Biochemist: How does a small helical binder grip a site crowded with lysines and arginines, yet patched with methionines and aromatic rings? Burying a charge without a partner is costly, and so is leaving nonpolar surface exposed. The target is a DUF1905 domain-containing protein from a Saprospiraceae bacterium.

Target sequence: MNQVSFISVLSQFESSTLWGWHFLVPSTIAAQFVNGKDRRVICTINEIKLHCALMPNKETWFIMINQGVQKKLGVALNSEISVLIEKDTSKYGMPIPEEFQEVLLQDPDADRYFHKLTPGKQRSLLYIIGKVKNSESRIRKSLAIADHLTANKGEIDYKMLNEALKEYNRM

Starting binder, 80 residues: MSKELNKLISELEDIASYDDWVHQIIELVIKVDPSNIKEVIKELKKFVKKLKKLGTDDSLKIAKIAEKFIKLFKKFLKKQ

Structure prediction before any mutation:
Amino acid sequence: MNQVSFISVLSQFESSTLWGWHFLVPSTIAAQFVNGKDRRVICTINEIKLHCALMPNKETWFIMINQGVQKKLGVALNSEISVLIEKDTSKYGMPIPEEFQEVLLQDPDADRYFHKLTPGKQRSLLYIIGKVKNSESRIRKSLAIADHLTANKGEIDYKMLNEALKEYNRM
Amino acid sequence: MSKELNKLISELEDIASYDDWVHQIIELVIKVDPSNIKEVIKELKKFVKKLKKLGTDDSLKIAKIAEKFIKLFKKFLKKQ
Repeated sequence: MNQVSFISVLSQFESSTLWGWHFLVPSTIAAQFVNGKDRRVICTINEIKLHCALMPNKETWFIMINQGVQKKLGVALNSEISVLIEKDTSKYGMPIPEEFQEVLLQDPDADRYFHKLTPGKQRSLLYIIGKVKNSESRIRKSLAIADHLTANKGEIDYKMLNEALKEYNRM
Repeated sequence: MSKELNKLISELEDIASYDDWVHQIIELVIKVDPSNIKEVIKELKKFVKKLKKLGTDDSLKIAKIAEKFIKLFKKFLKKQ
């Protein structure tokens, strides 16, 4: 349970309003959480947890803030922020939708194939499901993904998957 | 095209830095078909420009893969 707090400033790499929002992480703090290629961390700002990665830029480190997080934080650009950083030891590096958890519980073959995927592929599939607010839509996407994995023996064919997502959405 | 497309997507998925950019590009490229391929190329070029302007190590890696998608789609467009 290695957690470190620090103060940073919410900044922008360029003058576009929603592109390139980030904050710097002091190098001495970043060094505590980088392990070779594994740069995944959880940052807590105003009680909002962010699953993210430490990103190098020359001799500095930073973390990107996307539009959804900007809205949740409600903090103005150039404001000071208090950041609590810790290593991301979560199973996927991304929240798993409850609907997808249930689908995998009911489908052992899909569960096995999903868990054999690389972490990046797992996050791609979780992102597809987690984008939608509607639980029924998340169920449909979860079923399409599970069926795709079993039909393709654990491999993802994104063109076929995209067609399956459309088909299941019409059900 | 499908085998090359899935390979390039896999290269993006191995970049564990800023998932939002990676996933936005994936969502764009999985929808490609003959009716929208010119528009997909146009959108990818916009992404490449922004990523190169940002100029960080990871943004440049993502830009290179996005350029590979553009090259792939231009080949497909010419074969129509």

Structural biologist: The structures are all computed, and every effect on binding is a model's judgment of the interface rather than a measurement. Each round mutates the running best binder and is compared with it.

Biochemist: The first round combines Glu13Met, Ala16Thr, Lys31Arg and Leu54Gly. What do the original residues touch?

Structural biologist: Glu13, in helix 1, forms a salt bridge with target Lys121 and hydrogen bonds with Ser124 and Tyr158. Leu54 meets target Phe13, while Ala16 and Lys31 only graze the surface. Predicted binding is sharply reduced, and the binder cannot be placed reliably. Losing Glu13's polar network is a plausible cause, though nothing isolates it.

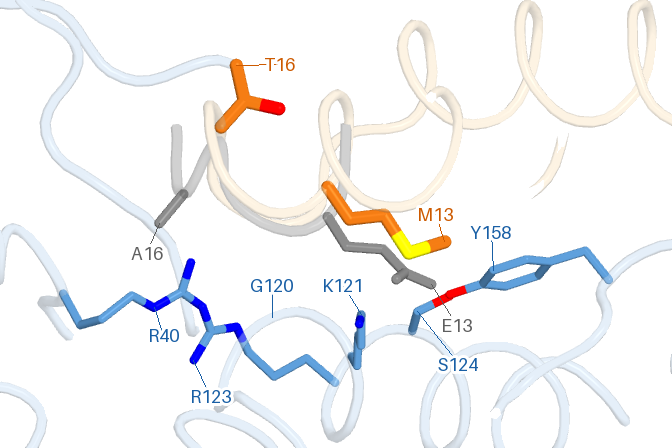
Glu13Met and Ala16Thr near target Arg40, Lys121, Ser124 and Tyr158, with old side chains gray, new ones orange and target residues blue. Dashes in these pictures mark polar contacts in a single prediction; a bond that most other predictions lack is treated as absent in the text.

Biochemist: What about Asn6Gln with Asp58Asn?

Structural biologist: Asn6 hydrogen bonds to the backbone of target Tyr158; Asp58, in helix 4, pairs with target Arg39 and touches Met55. The pair is expected to hurt badly. Both polar links vanish, probably because glutamine has the wrong reach and asparagine lacks the charge.

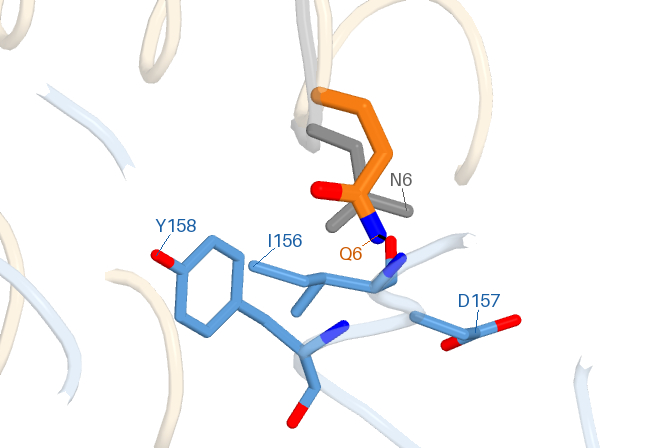
Asn6Gln beside target Ile156, Asp157 and Tyr158.

Biochemist: And Glu13Pro with Ile26Val?

Structural biologist: Glu13 holds that polar network, and Ile26, in helix 2, brushes target Ser124 and Tyr158. Predicted binding is greatly reduced. The binder shifts, and although Val26 meets target Tyr158, Pro13 makes no lasting contact. Proline removes the carboxylate and may also distort helix 1.

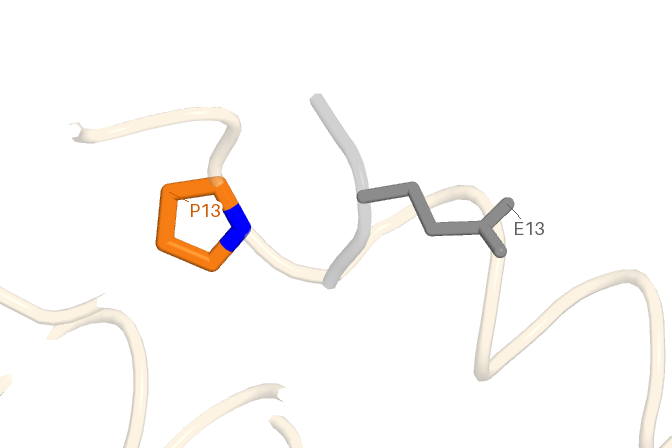
Glu13Pro, with the old binder laid onto the new pose.

Biochemist: How does Ser17Tyr with Asp58Gln fare?

Structural biologist: Ser17, in the first loop, lies against target Met55, as does Asp58 beside its Arg39 salt bridge. These mutations are expected to hurt. Tyr17 reaches the backbone of target Lys37, but Gln58 loses the salt bridge, and binder Asp19 loses its own with target Arg40 and Arg123. The lost charge pairs likely outweigh the gain.

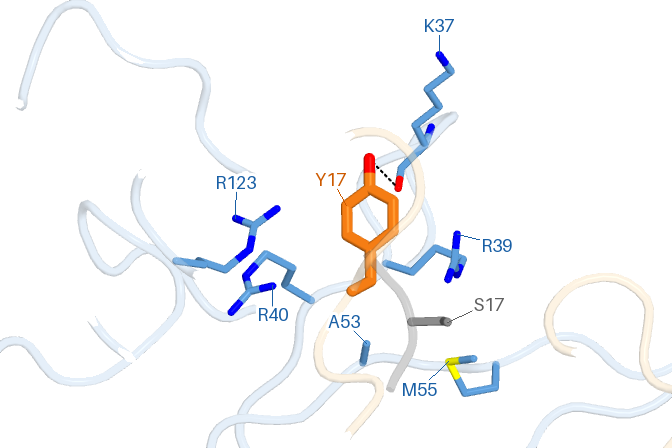
Ser17Tyr near target Lys37, Arg39, Ala53 and Met55.

Biochemist: Next come Leu5Phe and Thr56Glu.

Structural biologist: Leu5 rests against target Lys159, and loop residue Thr56 against target Asn57 and Phe62. Predicted binding is reduced. Phe5 keeps its partner and Glu56 pairs with target Arg39, but the binder moves, giving up contacts with target Met64 and Phe13. A new salt bridge apparently need not repay lost packing.

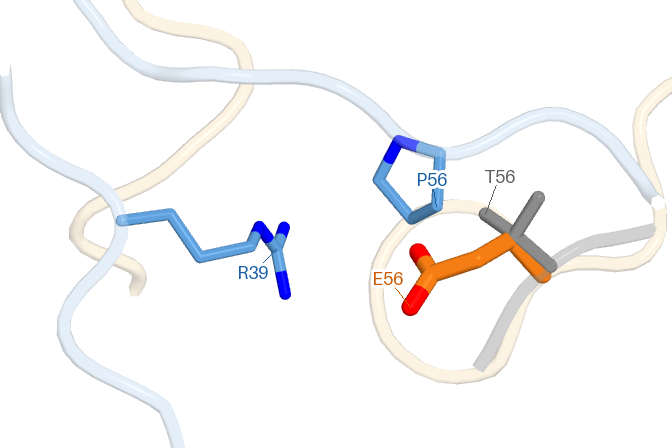
Thr56Glu near target Arg39 and Pro56, with the old binder laid onto the new pose.

Biochemist: What of Asn6Lys, Ser17Leu, Asp20Tyr and His23Val together?

Structural biologist: Asn6 and Ser17 contact target Tyr158 and Met55, respectively. In helix 2, Asp20 touches target Asn66 and hydrogen bonds to Tyr127, while His23 sits against target Arg123, Ser124 and Tyr127. The set is expected to hurt severely. No dependable arrangement emerges, so contacts cannot assign the blame.

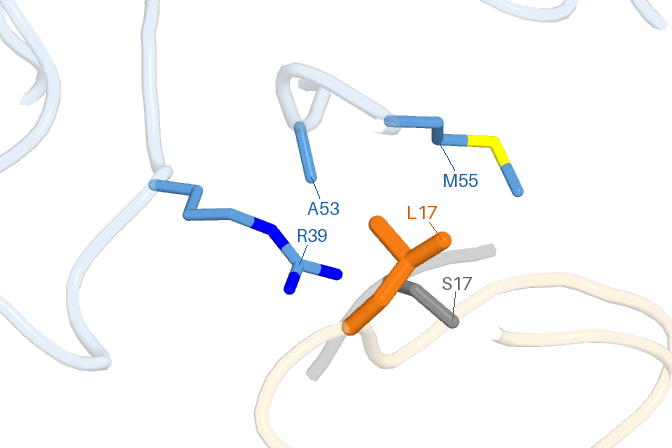
Ser17Leu near target Arg39, Ala53 and Met55.

Biochemist: And Ser17Asn with Phe69Leu?

Structural biologist: Ser17 touches target Met55; Phe69, in helix 4, has no regular target partner. Predicted binding is essentially unchanged. Asn17 contacts target Arg39 instead and Leu69 stays out of the interface, suggesting an even trade. The starting design remains the running best.

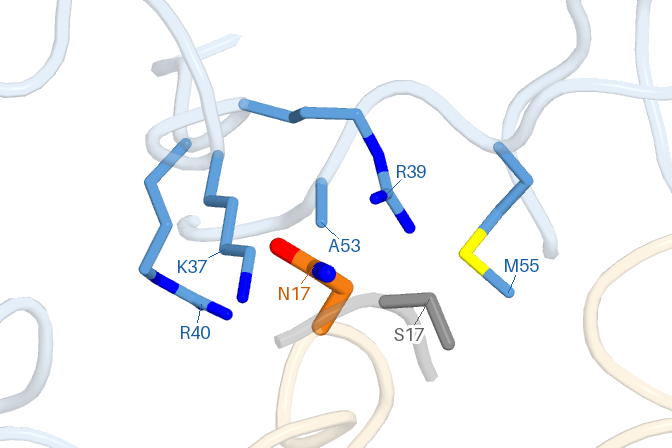
Ser17Asn near target Lys37, Arg39 and Met55.

Biochemist: What happens with His23Tyr and Leu54Lys?

Structural biologist: His23 lies along target Arg123, Ser124 and Tyr127, and Leu54, in helix 3, meets target Phe13. Here predicted binding is much reduced. Tyr23 adds target Met94 and Lys54 adds target Trp19, yet binder Asp19 loses its arginine partners. The larger ring may crowd that pairing, or lysine may sit poorly among aromatics.

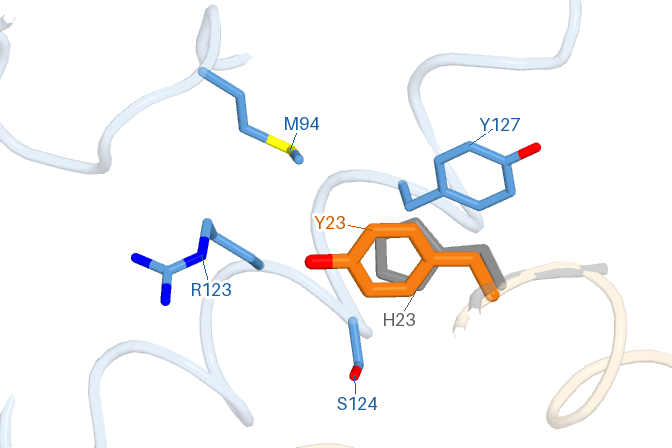
His23Tyr beside target Met94, Arg123, Ser124 and Tyr127.

Biochemist: Consider Tyr18Trp, Asp19Asn, Val32Pro and Leu54Met.

Structural biologist: Tyr18 covers target Met55 and Met64, and Asp19 bridges target Arg40 and Arg123. Val32's backbone hydrogen bonds to target Lys159, and Leu54 touches target Phe13. The combination is expected to hurt. Pro32 and Met54 keep those contacts, but the binder shifts, Trp18 moves toward target Met94, and Asn19 forms no salt bridge. Leaving the arginines without their acid is a likely cost.

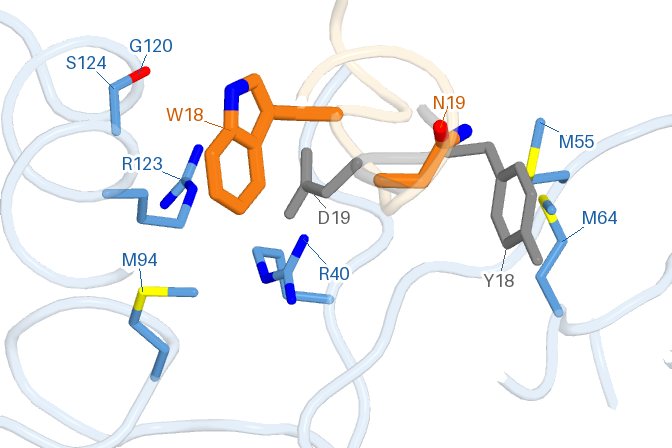
Tyr18Trp and Asp19Asn near target Arg40, Met55, Met94 and Arg123, with the old binder laid onto the new pose.

Biochemist: What about Ala16Pro and Gln24Pro?

Structural biologist: Loop residue Ala16 skims target Arg40, Ala53 and Arg123; Gln24, in helix 2, has no consistent contact. Predicted binding is improved, making this the running best. Pro16 meets target Lys37 and its backbone hydrogen bonds to Arg39, while Pro24 grazes target Tyr127. Binder Trp21 gains target Met55 and Phe62, though binder Asp19 lets go of target Arg40. The prolines may hold this stretch in a favorable shape.

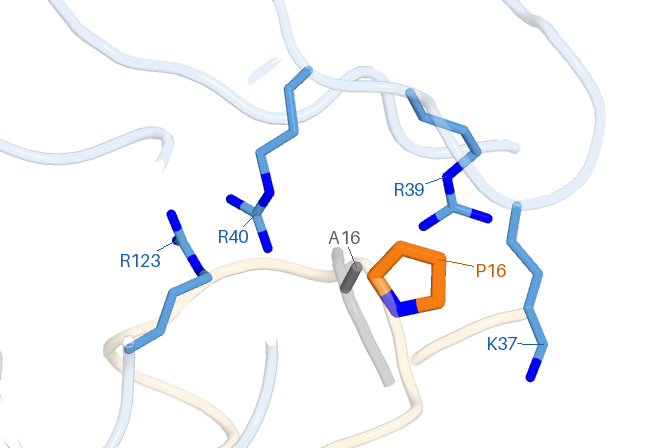
Ala16Pro near target Lys37, Arg39, Arg40 and Arg123.

Biochemist: On that background, how do Tyr18Arg and Asp58Glu do?

Structural biologist: Tyr18 covers target Met55 and Met64 and now hydrogen bonds to the Asn66 backbone; Asp58 pairs with target Arg39. Predicted binding is reduced. Glu58 preserves the salt bridge, but Arg18 finds no stable partner and binder Asp19 loses target Arg123. Arginine probably suits neither the methionines nor their cationic surroundings.

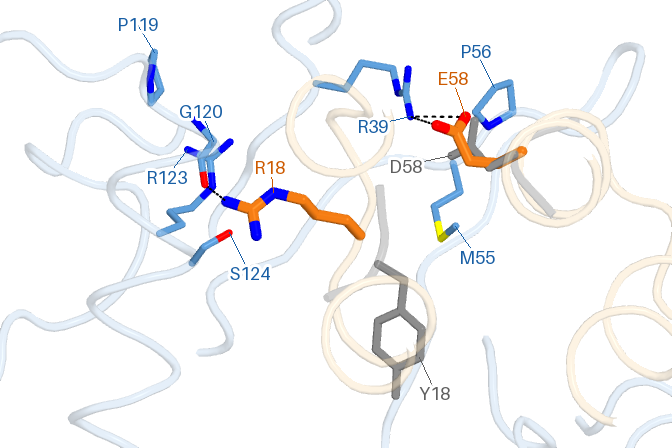
Tyr18Arg and Asp58Glu near target Arg39, Met55 and Arg123.

Biochemist: And the charge reversals Lys31Glu and Asp58Lys?

Structural biologist: Lys31 lightly touches target Lys159 and Asn162, and Asp58 pairs with target Arg39. Together they are expected to hurt considerably. Glu31 stays peripheral, Lys58 disengages, and binder Pro16 loses target Lys37 and Arg39. Repulsion between Lys58 and that arginine could contribute.

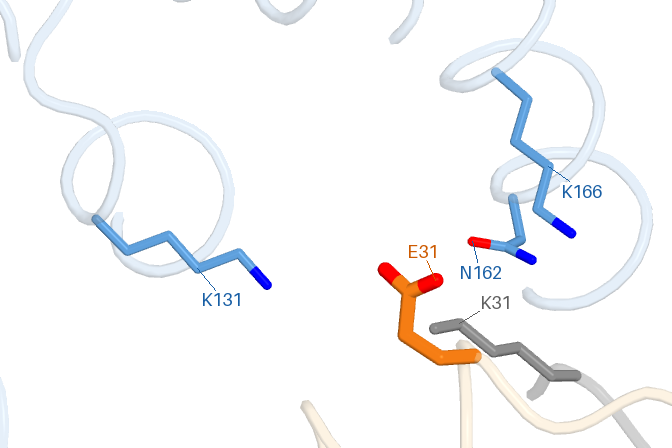
Lys31Glu near target Lys131, Asn162 and Lys166.

Biochemist: What follows from Glu27Tyr and Ile30Met?

Structural biologist: In helix 2, Glu27 forms a salt bridge with target Lys131, and Ile30 touches target Tyr158 and Asn162. The pair is expected to help, and joins the running best. Tyr27 lies against the lysine without a charge pair, while Met30 also reaches target Ile128 and Leu161. Binder Asp19 regains target Arg40. Flexible methionine seems to fill this nonpolar patch better, although the mutations are not separated.

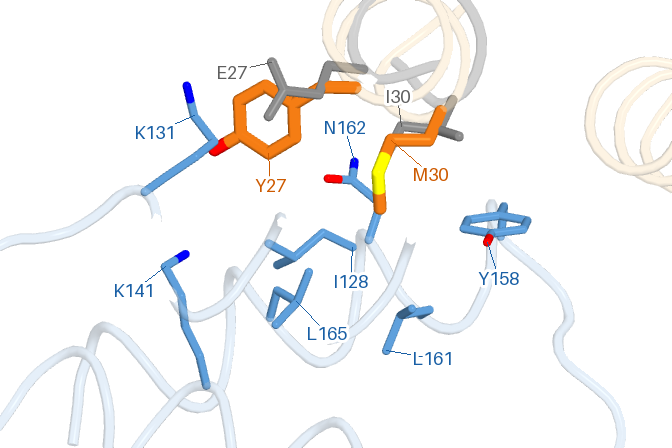
Glu27Tyr and Ile30Met near target Ile128, Lys131, Tyr158 and Leu161.

Biochemist: Now Ser17Asn, Asp20Phe, Lys46Glu and Lys53Glu?

Structural biologist: Here Ser17's backbone hydrogen bonds to target Arg40, and Asp20 to target Asn66. In helix 3, Lys53 touches target Ser15, and Lys46 has no fixed partner. Predicted binding is improved, and all four carry forward. Asn17 hydrogen bonds to the backbone of target Lys37 and Arg39, which binder Pro16 releases. Phe20 covers target Met64 and Asn66, Glu53 hydrogen bonds to target Ser15, and Glu46 brushes target Leu18. Added packing and less positive charge may both matter. Ser17Asn was part of a neutral pair earlier, so it cannot simply take the credit.

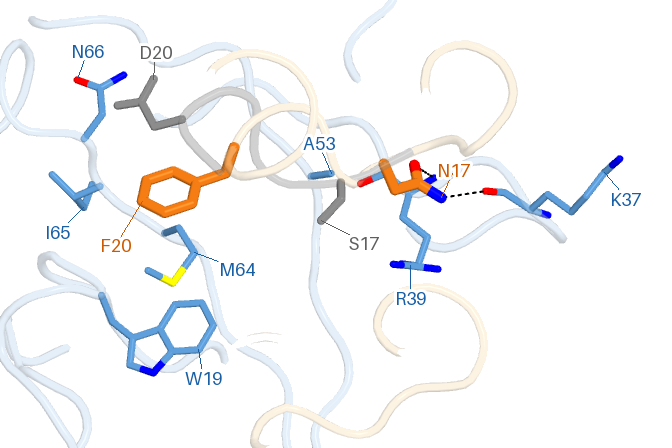
Ser17Asn and Asp20Phe near target Lys37, Arg39, Met64 and Asn66.

Biochemist: How about Phe20Asn, Ile26Tyr, Tyr27Phe and Lys31Tyr?

Structural biologist: Phe20 covers target Met64 and Asn66, and Ile26 now meets target Tyr158. Tyr27 spans target Tyr127, Ile128 and Lys131, while Lys31 remains marginal. Predicted binding is strongly reduced. Asn20 keeps only target Met64, Phe27 only target Lys131, and Tyr31 hardly engages. Tyr26 reaches target Ile128 as binder Met30 loses it, which suggests crowding.

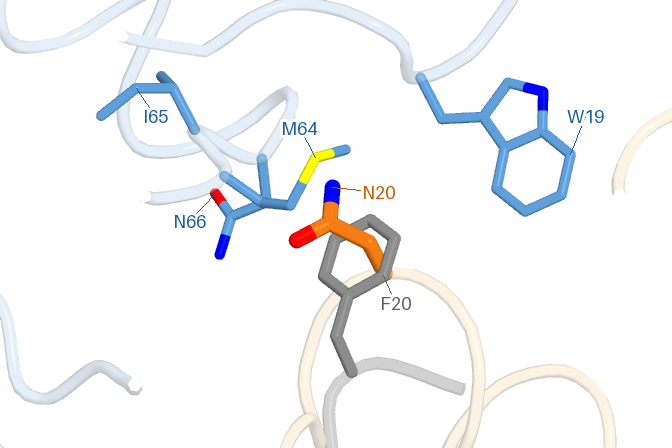
Phe20Asn near target Trp19, Met64, Ile65 and Asn66.

Biochemist: And Leu5Val with Lys50Ala?

Structural biologist: Leu5 leans on target Lys159, and Lys50, in helix 3, on target Leu18 and Trp19. Predicted binding is about the same, so the running best stands. Val5 loses its contact and Ala50 retains only target Leu18, implying that the lost contacts contribute little.

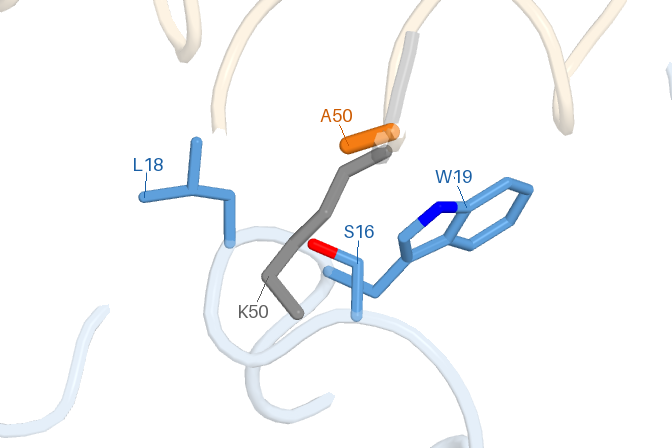
Lys50Ala near target Ser16, Leu18 and Trp19.

Biochemist: What about Ile26Tyr with Thr56Val?

Structural biologist: Ile26 touches target Tyr158, and Thr56 now just skims target Pro56. This pair is expected to hurt greatly. Tyr26 adds target Ser124 and Ile128, and Val56 meets target Asn57 and Phe62. But the binder shifts, and its Asn17 loses the hydrogen bonds to target Lys37 and Arg39. Tyrosine again looks too bulky, though it never appears alone.

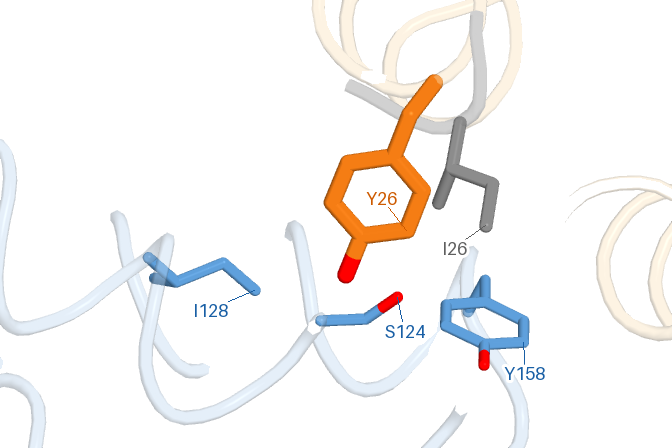
Ile26Tyr beside target Ser124, Ile128 and Tyr158.

Biochemist: Which design comes out best overall?

Structural biologist: The one carrying Ala16Pro, Ser17Asn, Asp20Phe, Gln24Pro, Glu27Tyr, Ile30Met, Lys46Glu and Lys53Glu. Its predicted binding is greatly improved over the start, and the interface is modelled with confidence.

Final binder: MSKELNKLISELEDIPNYDFWVHPIIYLVMKVDPSNIKEVIKELKEFVKKLKELGTDDSLKIAKIAEKFIKLFKKFLKKQ

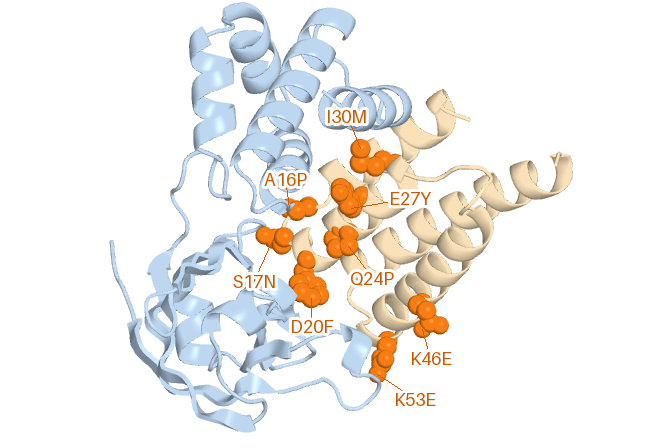
The final complex, with the target pale blue, the binder pale orange and side chains that differ from the start as orange spheres.

Biochemist: So what does this target want from a binder?

Structural biologist: The predictions favor well-placed polar anchors with fitted packing around them. Binder Glu13 engages target Lys121, Ser124 and Tyr158, and binder Asp19 pairs with target Arg123 and Arg40. Short amides at binder positions 6 and 17 hydrogen bond to the target backbone.

For packing, they favor aromatics at binder positions 18, 20 and 21 over target Met55 and Met64, and histidine at 23 against target Arg123. Binder Ile26, Tyr27 and Met30 cover the patch around target Ile128 and Tyr158, with prolines at 16 and 24 possibly setting the shape. Binder positions 5, 50 and 69 appear tolerant.

They disfavor removing the acids at binder positions 13 and 19, putting positive charge at 18 or 58, and placing tyrosine at 23 or 26, although all of this is inferred from combined mutations. Above all, the predictions warn against gaining a contact at the price of dislodging the polar anchors.